The target is an AHH domain-containing protein from Pseudomonadales.

Target sequence: MIDPLGLCSSKLNNALGGTTGDHLQAHHVIPEQIWKNHTSFFSAIGLGGDMDKKENGVLMPESEAKAKQMGRMFYHCGSHTKYSEGVDFEVSRISTAYSAGTITDSVARDKIAALQNRNRVLLQAPGVPGITPKRLG

Starting binder: SDDDDEYYEKLYELMEKLFELISSGEITEEVKKKLRKIKKKLKKLKKKNPGAPYLLNMIIEFIEEILNL

Structure prediction before any mutation:
Amino acid sequence: MIDPLGLCSSKLNNALGGTTGDHLQAHHVIPEQIWKNHTSFFSAIGLGGDMDKKENGVLMPESEAKAKQMGRMFYHCGSHTKYSEGVDFEVSRISTAYSAGTITDSVARDKIAALQNRNRVLLQAPGVPGITPKRLG
Amino acid sequence: SDDDDEYYEKLYELMEKLFELISSGEITEEVKKKLRKIKKKLKKLKKKNPGAPYLLNMIIEFIEEILNL
């Protein structure tokens, strides 16, 4: 398994305005592995260069302590296989509909943006005192 | 389909309401009553989309934890 998070996270981190050592981690809303598994689809709908753009990103606390400090429910530390599988399922449904001709490239782009917006909002869920922040799994 | 369009509109509305309720500070019994309504609606949305994303499940569990405070 290639670990592109070091290099790809730097591009995304810059797009999101993050700084080194701020204890935030740039998180691809559609994870890099999922994007790359669907490269032909993203290219076909005009998003071929967009993996590291801010529309596909969110700055996440990198620890439980930072999440508490920021009043955030979720933090990103380590692998997130369950999250990625859910995203892959949704991207695959959109890709299949596009390939079958039941939606246009414009509609597919809208559905990808909606997926990205929804997950960005959910990942930024506020924390609640008395509830331990959750690691994205 | 019109169910798909209604799904996304309702999801965004519920997320906005959820975040407003929990960001207002105090989790009162009145807030919990509203959170139970939101949880029920989120579960209905999840049923309409059986491949519901992992994050929706975590948000439902998060609401359940709030309700147990």
């Amino acid at each position: 398994m290639i670990d592109p998070l070091g290099l790809c996270s730097s591009k995304l981190n810059n797009a999101l305005g993050g700084t080194t050592g701020d204890h935030l981690q740039a998180h691809h809303v559609i994870p890099e592995q999922i994007w790359k598994n669907h490269t032909s689809f993203f290219s076909a709908i005009g998003l071929g260069g967009d993996m590291d753009k801010k529309e596909n990103g969110v700055l996440m606390p990198e620890s439980e302590a930072k999440a508490k400090q920021m009043g955030r429910m979720f933090y990103h530390c380590g692998s997130h296989t369950k999250y990625s599988e859910g995203v892959d399922f949704e991207v695959s449904r959109i890709s299949t509909a596009y390939s079958a001709g039941t939606i246009t490239d414009s509609v597919a782009r809208d559905k990808i943006a909606a997926l990205q917006n929804r997950n960005r909002v959910l990942l930024q869920a506020p924390g609640v005192p008395g509830i331990t922040p959750k690691r994205l799994g | 389909s019109d169910d798909d369009d209604e799904y996304y509109e309702k999801l965004y509305e519920l997320m906005e309401k959820l975040f407003e309720l929990i960001s207002s500070g105090e989790i009162t019994e009145e807030v919990k009553k509203k959170l139970r309504k939101i949880k029920k609606k989120l579960k209905k949305l999840k049923k309409k989309n059986p491949g519901a994303p992992y994050l929706l499940n975590m948000i439902i569990e998060f609401i359940e934890e709030i309700l147990n405070l």

All structures and effects on binding here are a model's predictions, presumably reasonable but not measured.

## Candidate 1: Y12Q and M58G

The binder's Tyr12, in helix 1, lies against the target's Arg118 and hydrogen-bonds to its Ala114 backbone. Binder Met58, in helix 3, touches target Phe74 and Lys134. With glutamine and glycine in their places, predicted affinity holds about steady, and the starting design stays.

Both positions lose nearly all contact, while binder Asp5 gains a salt bridge to target Lys111 that may compensate.

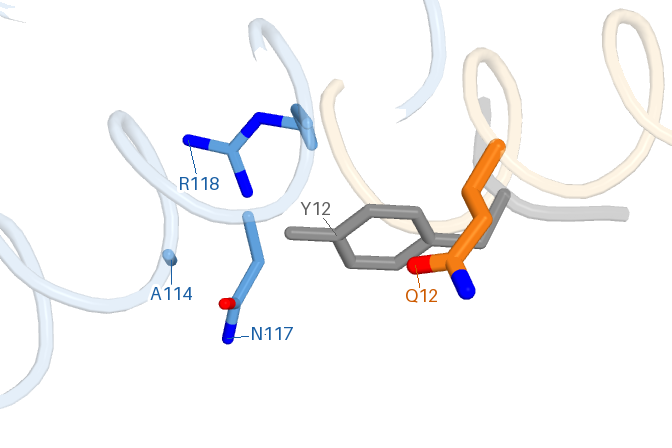
Y12Q, with the old side chain in gray, the new one in orange, and target Ala114, Asn117 and Arg118 in blue. Here and below, any dashes link polar atoms that lie close in one sampled model; the text counts only contacts that most of the models share.

## Candidate 2: Y12K and Y54K

Lysine replaces both Tyr12 and Tyr54 of the binder. The latter, in helix 3, touches target Lys82, Tyr83 and Gly137 and hydrogen-bonds to the Gly137 backbone. This candidate is expected to be a weaker binder and is dropped.

Its placement on the target is too uncertain for the contacts to tell us why.

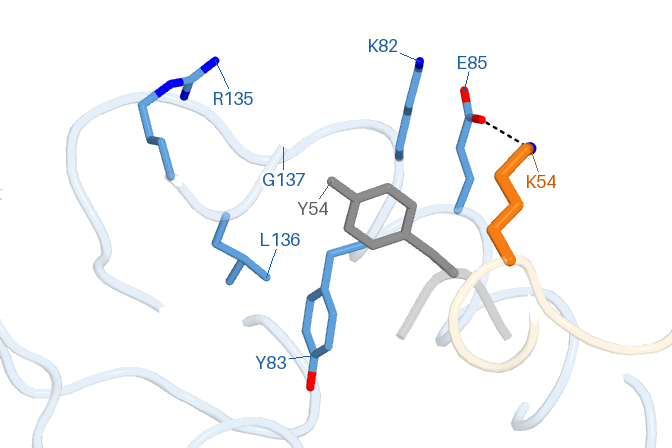
Y54K near target Lys82, Tyr83 and Gly137.

## Candidate 3: Y12H

Histidine puts a smaller ring where binder Tyr12 meets target Ala114 and Arg118. The result is roughly a tie by the score, so tyrosine stays.

His12 makes no lasting contact, and the bridge from binder Asp5 to target Lys111 appears again. The tyrosine's interactions seem dispensable.

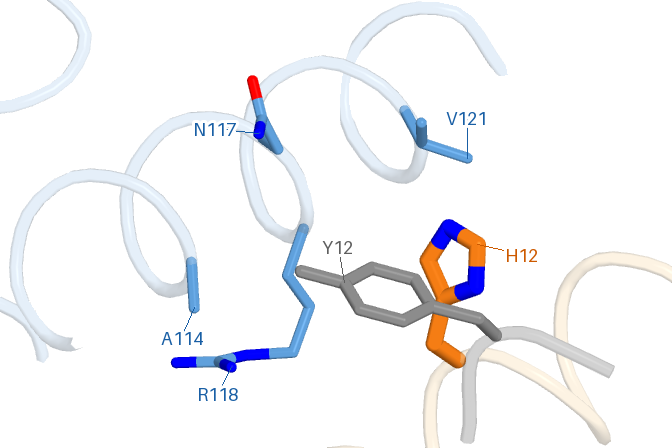
Y12H beside target Ala114, Arg118 and Val121.

## Candidate 4: Y12K

Lysine again replaces binder Tyr12 beside target Arg118, this time as the only edit. Predicted affinity hardly moves, and the edit is not kept.

Lys12 only grazes target Val121. Since it is tolerated alone, the setback in candidate 2 probably comes from Y54K or from the combination.

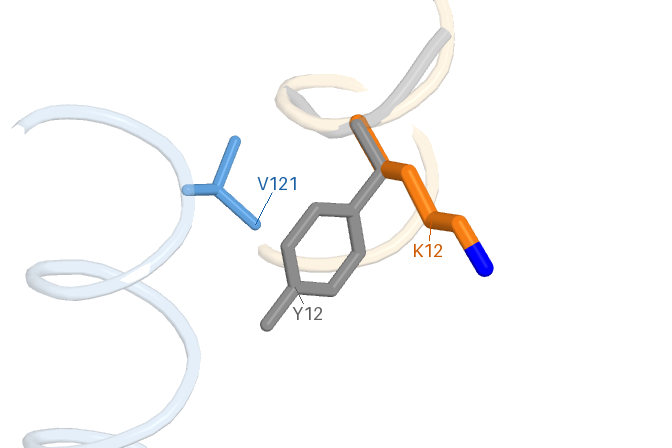
Y12K near target Val121, with the old binder superimposed on the new pose.

## Candidate 5: Y54R

Arginine replaces binder Tyr54, the ring against target Lys82, Tyr83 and Gly137. The complex is predicted to be about as stable as before, and the starting design remains the best design so far.

Arg54 keeps the first two contacts but loses Gly137. Binder Asp5 and Tyr8 pick up target Lys111 and Glu90, and binder Met58 trades target Lys134 for Leu136. These shifts may offset the loss, and the hydrogen bond to Gly137 does not appear essential.

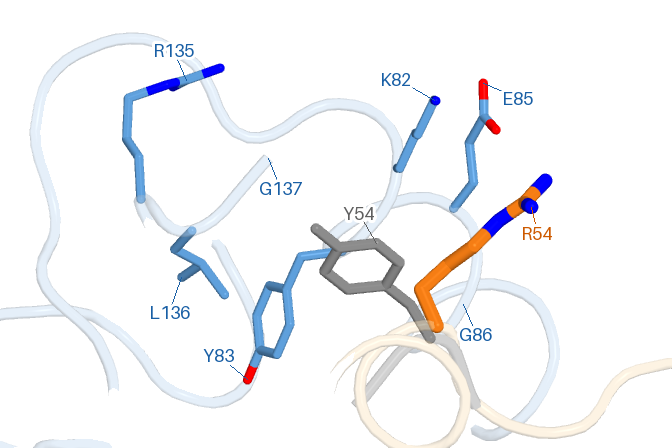
Y54R among target Lys82, Tyr83, Leu136 and Gly137.

## Candidate 6: I59R

The binder's Ile59, in helix 3, rests against the target's hydrophobic Phe74 and Leu122. Changing it to arginine is predicted to stabilize the complex, and I59R is carried forward.

Arg59 still touches Leu122 and adds a hydrogen bond to the backbone of target Arg118. Arginine probably suits the spot because its carbon stem can cover a hydrophobic surface while its tip reaches a carbonyl oxygen. The surroundings shift too: binder Asp5 pairs with target Lys111, binder Leu55 trades target Asn119 for Gly86 and Val87, and binder Leu11 and Met15 lose their contacts.

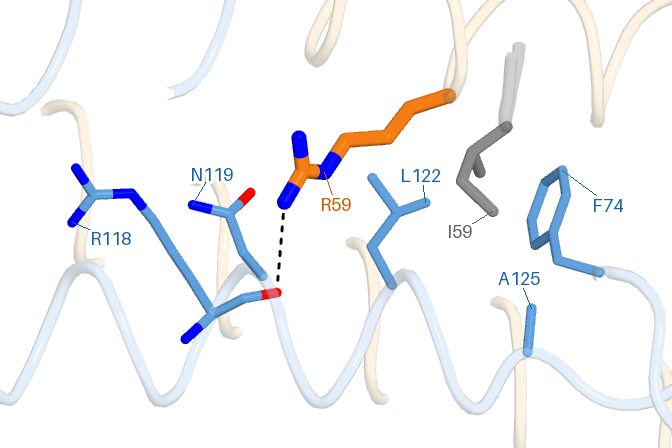
I59R with target Phe74, Arg118 and Leu122.

## Candidate 7: Y54F and E65A

These edits remove the hydroxyl of binder Tyr54, which now touches target Lys82 and Tyr83, and the charge of binder Glu65, a helix 3 residue that touches target Ile131 and forms a salt bridge with Lys134. Predicted affinity falls, and neither edit is kept.

Phe54 shifts to target Glu85 and Gly86, while Ala65 retains Ile131 without the salt bridge. Either the displaced ring or the missing charge pair could be responsible.

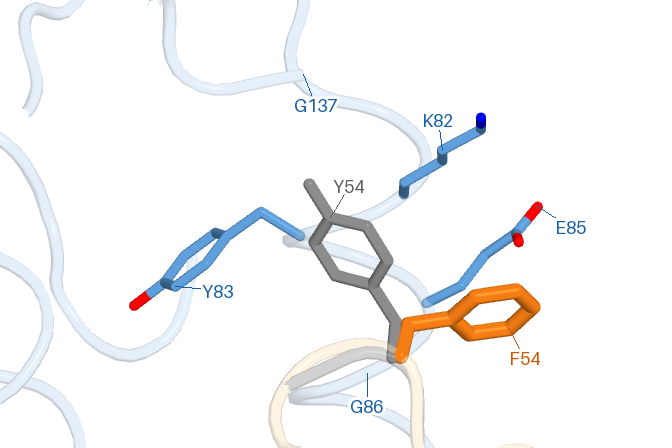
Y54F beside target Lys82, Tyr83, Glu85 and Gly86.

## Candidate 8: L11E and I27M

Binder Leu11, in helix 1 and now without a regular target partner, becomes glutamate. Binder Ile27, a loop residue that brushes target Val128, becomes methionine. The pair is far inferior by the score and is discarded.

Glu11 only skims target Arg118, and Met27 finds no consistent partner. Binder Arg59 gains a hydrogen bond to target Asn119 but sits near the positive charge of Arg118, and binder Ile66 loses target Val128. Repulsion and poorer packing may both contribute.

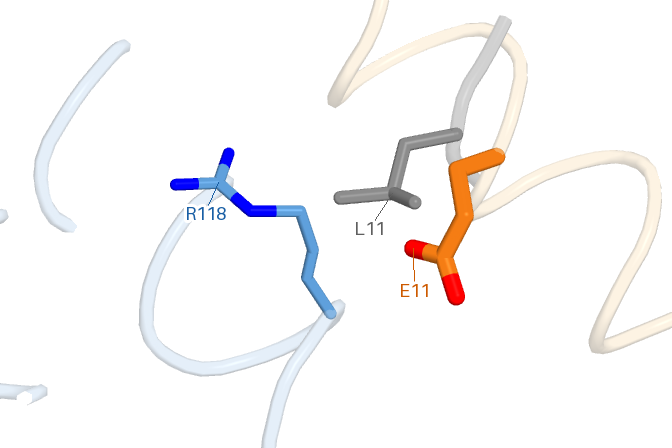
L11E next to target Arg118.

## Candidate 9: D4E

Binder Asp4, early in helix 1, forms a salt bridge with target Arg93. Glutamate keeps the charge and adds one carbon. Predicted affinity rises, and D4E joins I59R in the best design so far.

Glu4 makes the same salt bridge. Its longer reach may allow better geometry, though the contacts show no clear cause.

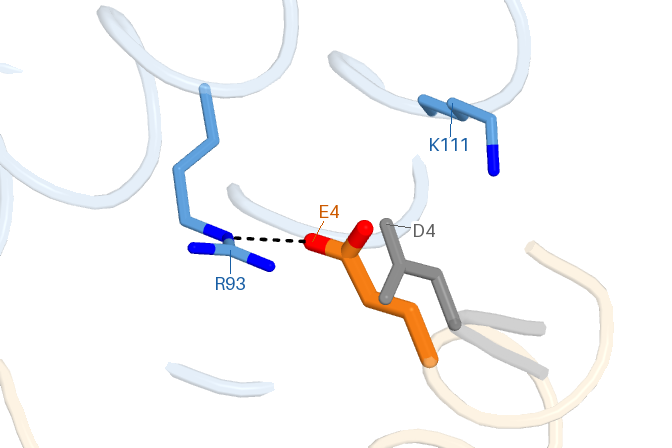
D4E with target Arg93 and Lys111.

## Candidate 10: Y54W

In the best design so far, binder Tyr54 touches target Lys82 and Tyr83 and once more hydrogen-bonds to the Gly137 backbone. With tryptophan here, the design is expected to be a much weaker binder, so tyrosine stays.

Trp54 keeps Lys82 and Tyr83 but loses Gly137, and binder Met58 comes off target Leu136. Arginine gives up Gly137 at no net cost, so the likelier trouble is the bulk of the rigid double ring.

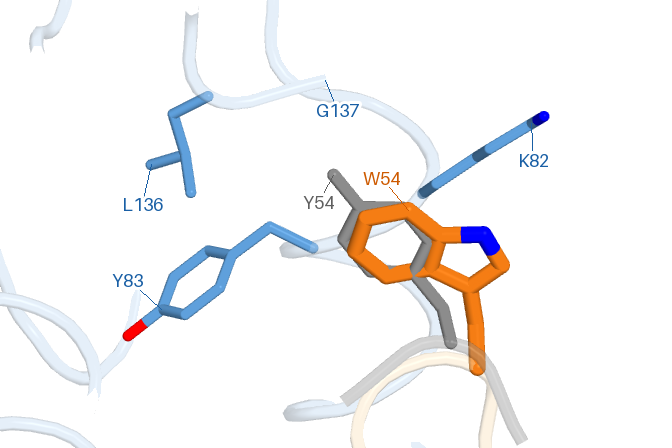
Y54W among target Lys82, Tyr83, Leu136 and Gly137.

## Candidate 11: Y12D and A52P

Binder Tyr12, now against target Arg118 and Val121, becomes aspartate. Binder Ala52, which touches target Phe89 from the loop before helix 3, becomes proline. Predicted affinity rises sharply, and both edits are carried forward.

The contacts explain little: Asp12 just brushes Arg118, Pro52 stays on Phe89, and binder Phe62 loses target Ala125. Proline may stiffen the loop, and a negative charge may suit the nearby arginine, but neither edit is tested alone, so the credit belongs to the pair.

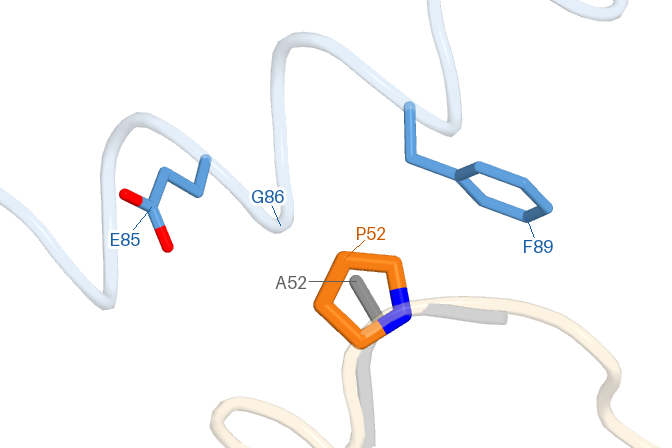
A52P near target Glu85, Gly86 and Phe89.

## Candidate 12: S23Q and F62W

Glutamine replaces binder Ser23, a helix 1 residue with no lasting target contact. Tryptophan replaces binder Phe62, which meets target Met73 and Val128 from helix 3. Together they are predicted to destabilize the complex and are left behind.

Gln23 remains unengaged. Trp62 keeps Met73 and reaches target Ala125 and Pro126, hydrogen-bonding to the latter's backbone, but both it and binder Ile66 lose Val128. Uncovering that valine may cost more than the new contacts return.

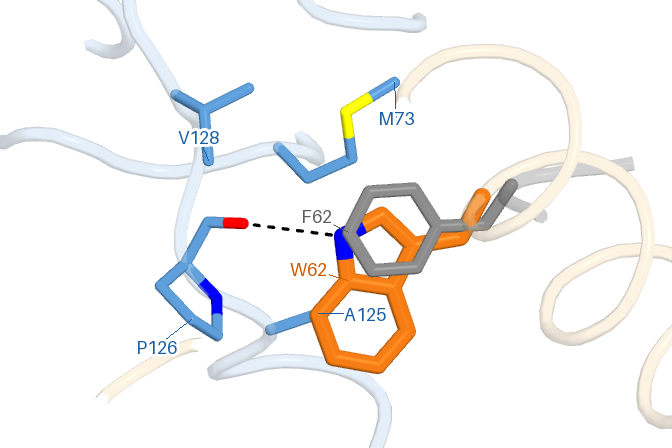
F62W with target Met73, Ala125, Pro126 and Val128.

## Candidate 13: L55V and M58E

In the binder's helix 3, Leu55 becomes valine and Met58 becomes glutamate. The leucine touches target Tyr83 and Gly86, and the methionine covers target Phe74, Leu122 and Leu136. Predicted affinity falls steeply, and the pair is rejected.

Val55 contacts target Arg118, Asn119 and Leu122 instead, while Glu58 loses Leu136 and forms a salt bridge with target Lys134. Binder Phe19 also slips off target Val121 and Ala125. A charge on a hydrophobic patch is a plausible cause, as is valine's poorer fit in helices.

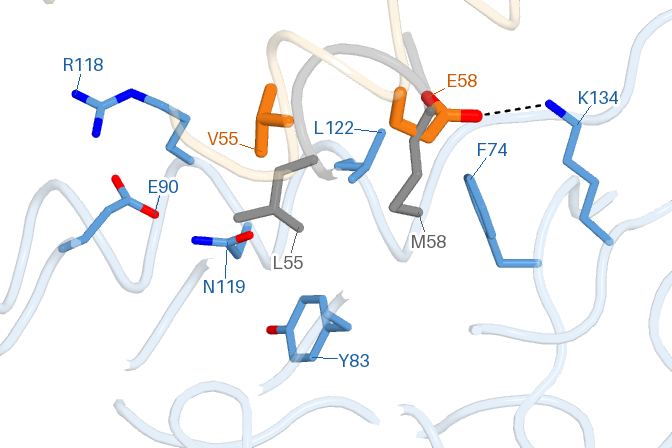
L55V and M58E amid target Phe74, Tyr83, Leu122 and Lys134.

## Candidate 14: D12E

Binder Asp12, at the very edge of contact with target Arg118, is lengthened to glutamate. The two versions are about level by the score, and aspartate stays.

Glu12 settles against Arg118, and binder Tyr8 gains target Glu90, but binder Glu4 loses its packing against target Arg93. These changes may cancel, or close contact at position 12 may simply matter little.

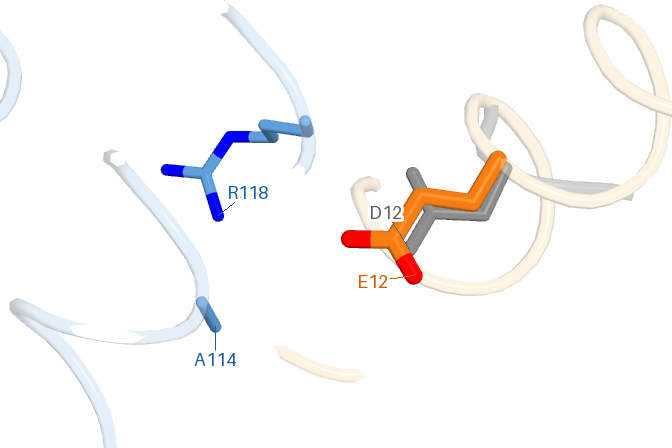
D12E beside target Ala114 and Arg118.

## Candidate 15: L55P and L69F

Proline replaces binder Leu55, next to target Tyr83 and Gly86. Phenylalanine replaces the binder's terminal Leu69, next to target Gly130 and Ile131. This is expected to be a far weaker binder, and both leucines stay.

Phe69 keeps the same partners, but Pro55 holds only Gly86, and binder Tyr54 loses its hydrogen bond to target Gly137. Proline is the natural suspect, since it has little reach and can distort a helix, although its effect is not isolated.

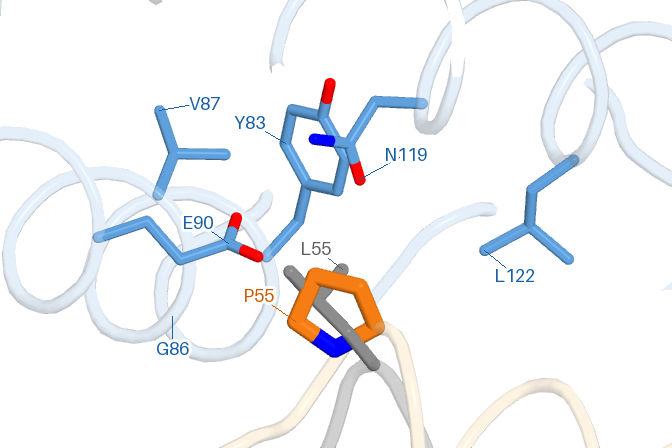
L55P near target Tyr83, Gly86 and Val87.

## Candidate 16: L18Y

Binder Leu18, in helix 1, makes no regular contact with the target. Its tyrosine variant is inferior by the score and is not kept.

Tyr18 finds no target partner either, yet binder Leu55 loses target Gly86 and binder Met58 loses target Leu122 and Leu136, alongside gains elsewhere. The larger ring may disturb how the binder's own helices fit together.

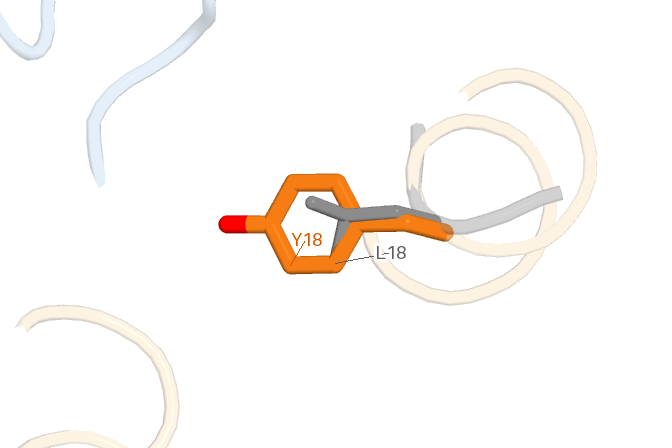
L18Y, with no target residue near enough to be drawn.

## Candidate 17: M58E

Binder Met58, which covers target Phe74, Leu122 and Leu136, now becomes glutamate with no accompanying edit. This is predicted to destabilize the complex severely, so methionine stays.

Glu58 makes only glancing contact with target Phe74 and Lys134, and binder Leu55 lifts off target Tyr83 and Gly86. A carboxylate is costly to strip of water, and this hydrophobic patch probably offers little in return. This edit could be enough to account for candidate 13.

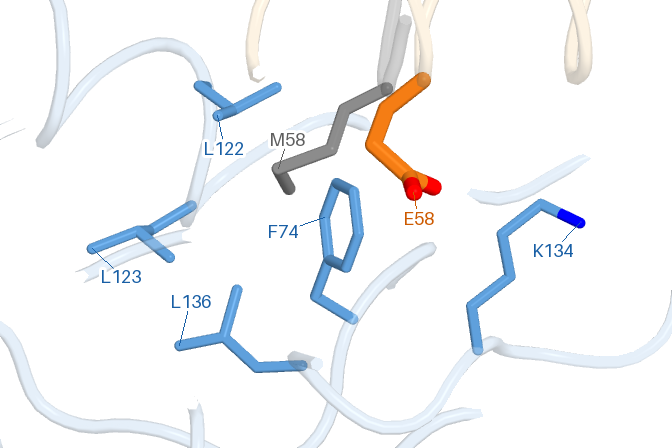
M58E with target Phe74, Leu122, Lys134 and Leu136.

## Candidate 18: L69Y

Tyrosine replaces binder Leu69, which leans on target Gly130 and Ile131. Predicted affinity falls, and the edit is set aside.

Tyr69 keeps both contacts and adds a hydrogen bond to the backbone of target Pro129, while binder Phe62 moves from target Val128 to Ala125. The same shift accompanies L69F in candidate 15, suggesting that a ring here pulls Phe62 away from a useful contact.

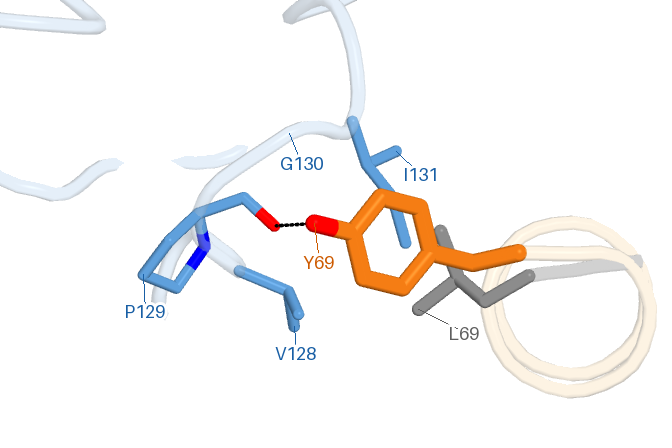
L69Y along target Val128, Pro129, Gly130 and Ile131.

## Candidate 19: L55W and M58I

Binder Leu55, against target Tyr83 and Gly86, grows to tryptophan. Binder Met58, against target Phe74, Leu122 and Leu136, becomes isoleucine. The candidate is far inferior by the score and is dropped.

Trp55 keeps the leucine's partners and adds target Val87, Asn119 and Leu122, but Ile58 reaches only Phe74. Tryptophan may crowd the interface, or branched isoleucine may fit less well than flexible methionine; the two effects cannot be separated.

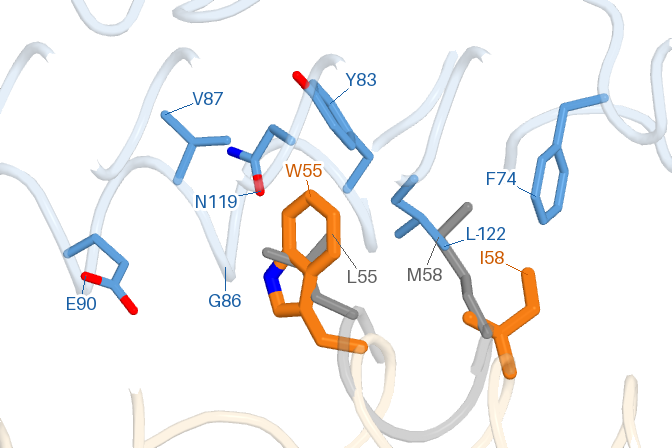
L55W and M58I among target Phe74, Tyr83, Val87 and Leu122.

## The resulting design

The best design overall carries D4E, Y12D, A52P and I59R. It is expected to be a much stronger binder than the starting design, and its interface is predicted with confidence.

Final sequence: SDDEDEYYEKLDELMEKLFELISSGEITEEVKKKLRKIKKKLKKLKKKNPGPPYLLNMRIEFIEEILNL

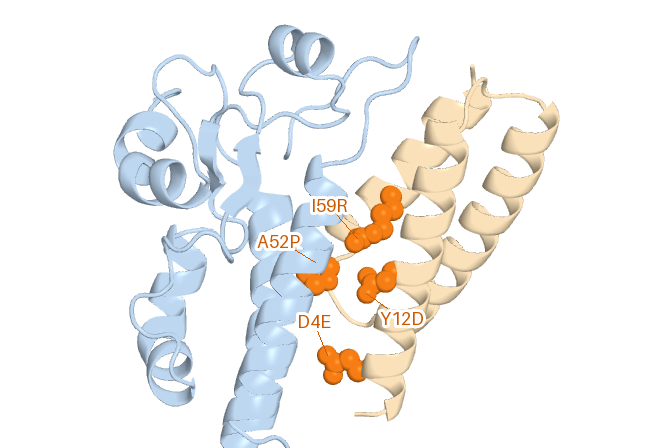
The whole final complex, with the target in pale blue, the binder in pale orange, and side chains that differ from the start as orange spheres.

## What this target wants from a binder

The predictions favor a largely hydrophobic face on the binder's helix 3. Binder Tyr54 and Leu55 sit around target Tyr83, and a flexible, uncharged Met58 covers target Phe74, Leu122 and Leu136. Binder Phe62, Glu65, Ile66 and the terminal Leu69 line the target's loop from Val128 to Ile131, while Phe19 and Ile22 from helix 1 meet target Pro126. At binder position 59, beside target Leu122, arginine's long stem and polar tip are preferred to isoleucine.

Around that core, the predictions favor acidic residues early in helix 1, with binder Glu4 and Asp5 facing target Arg93 and Lys111. Binder position 12 is permissive, and aspartate there does well together with Pro52, which rests on target Phe89.

They disfavor glutamate at binder position 58, tryptophan at 54, and tyrosine at 18 or 69. Replacing binder Leu55 or Phe62 also looks risky, though that evidence comes only from paired edits. Above all, they discourage giving up existing hydrophobic packing just to add a hydrogen bond or salt bridge at the edge of the interface.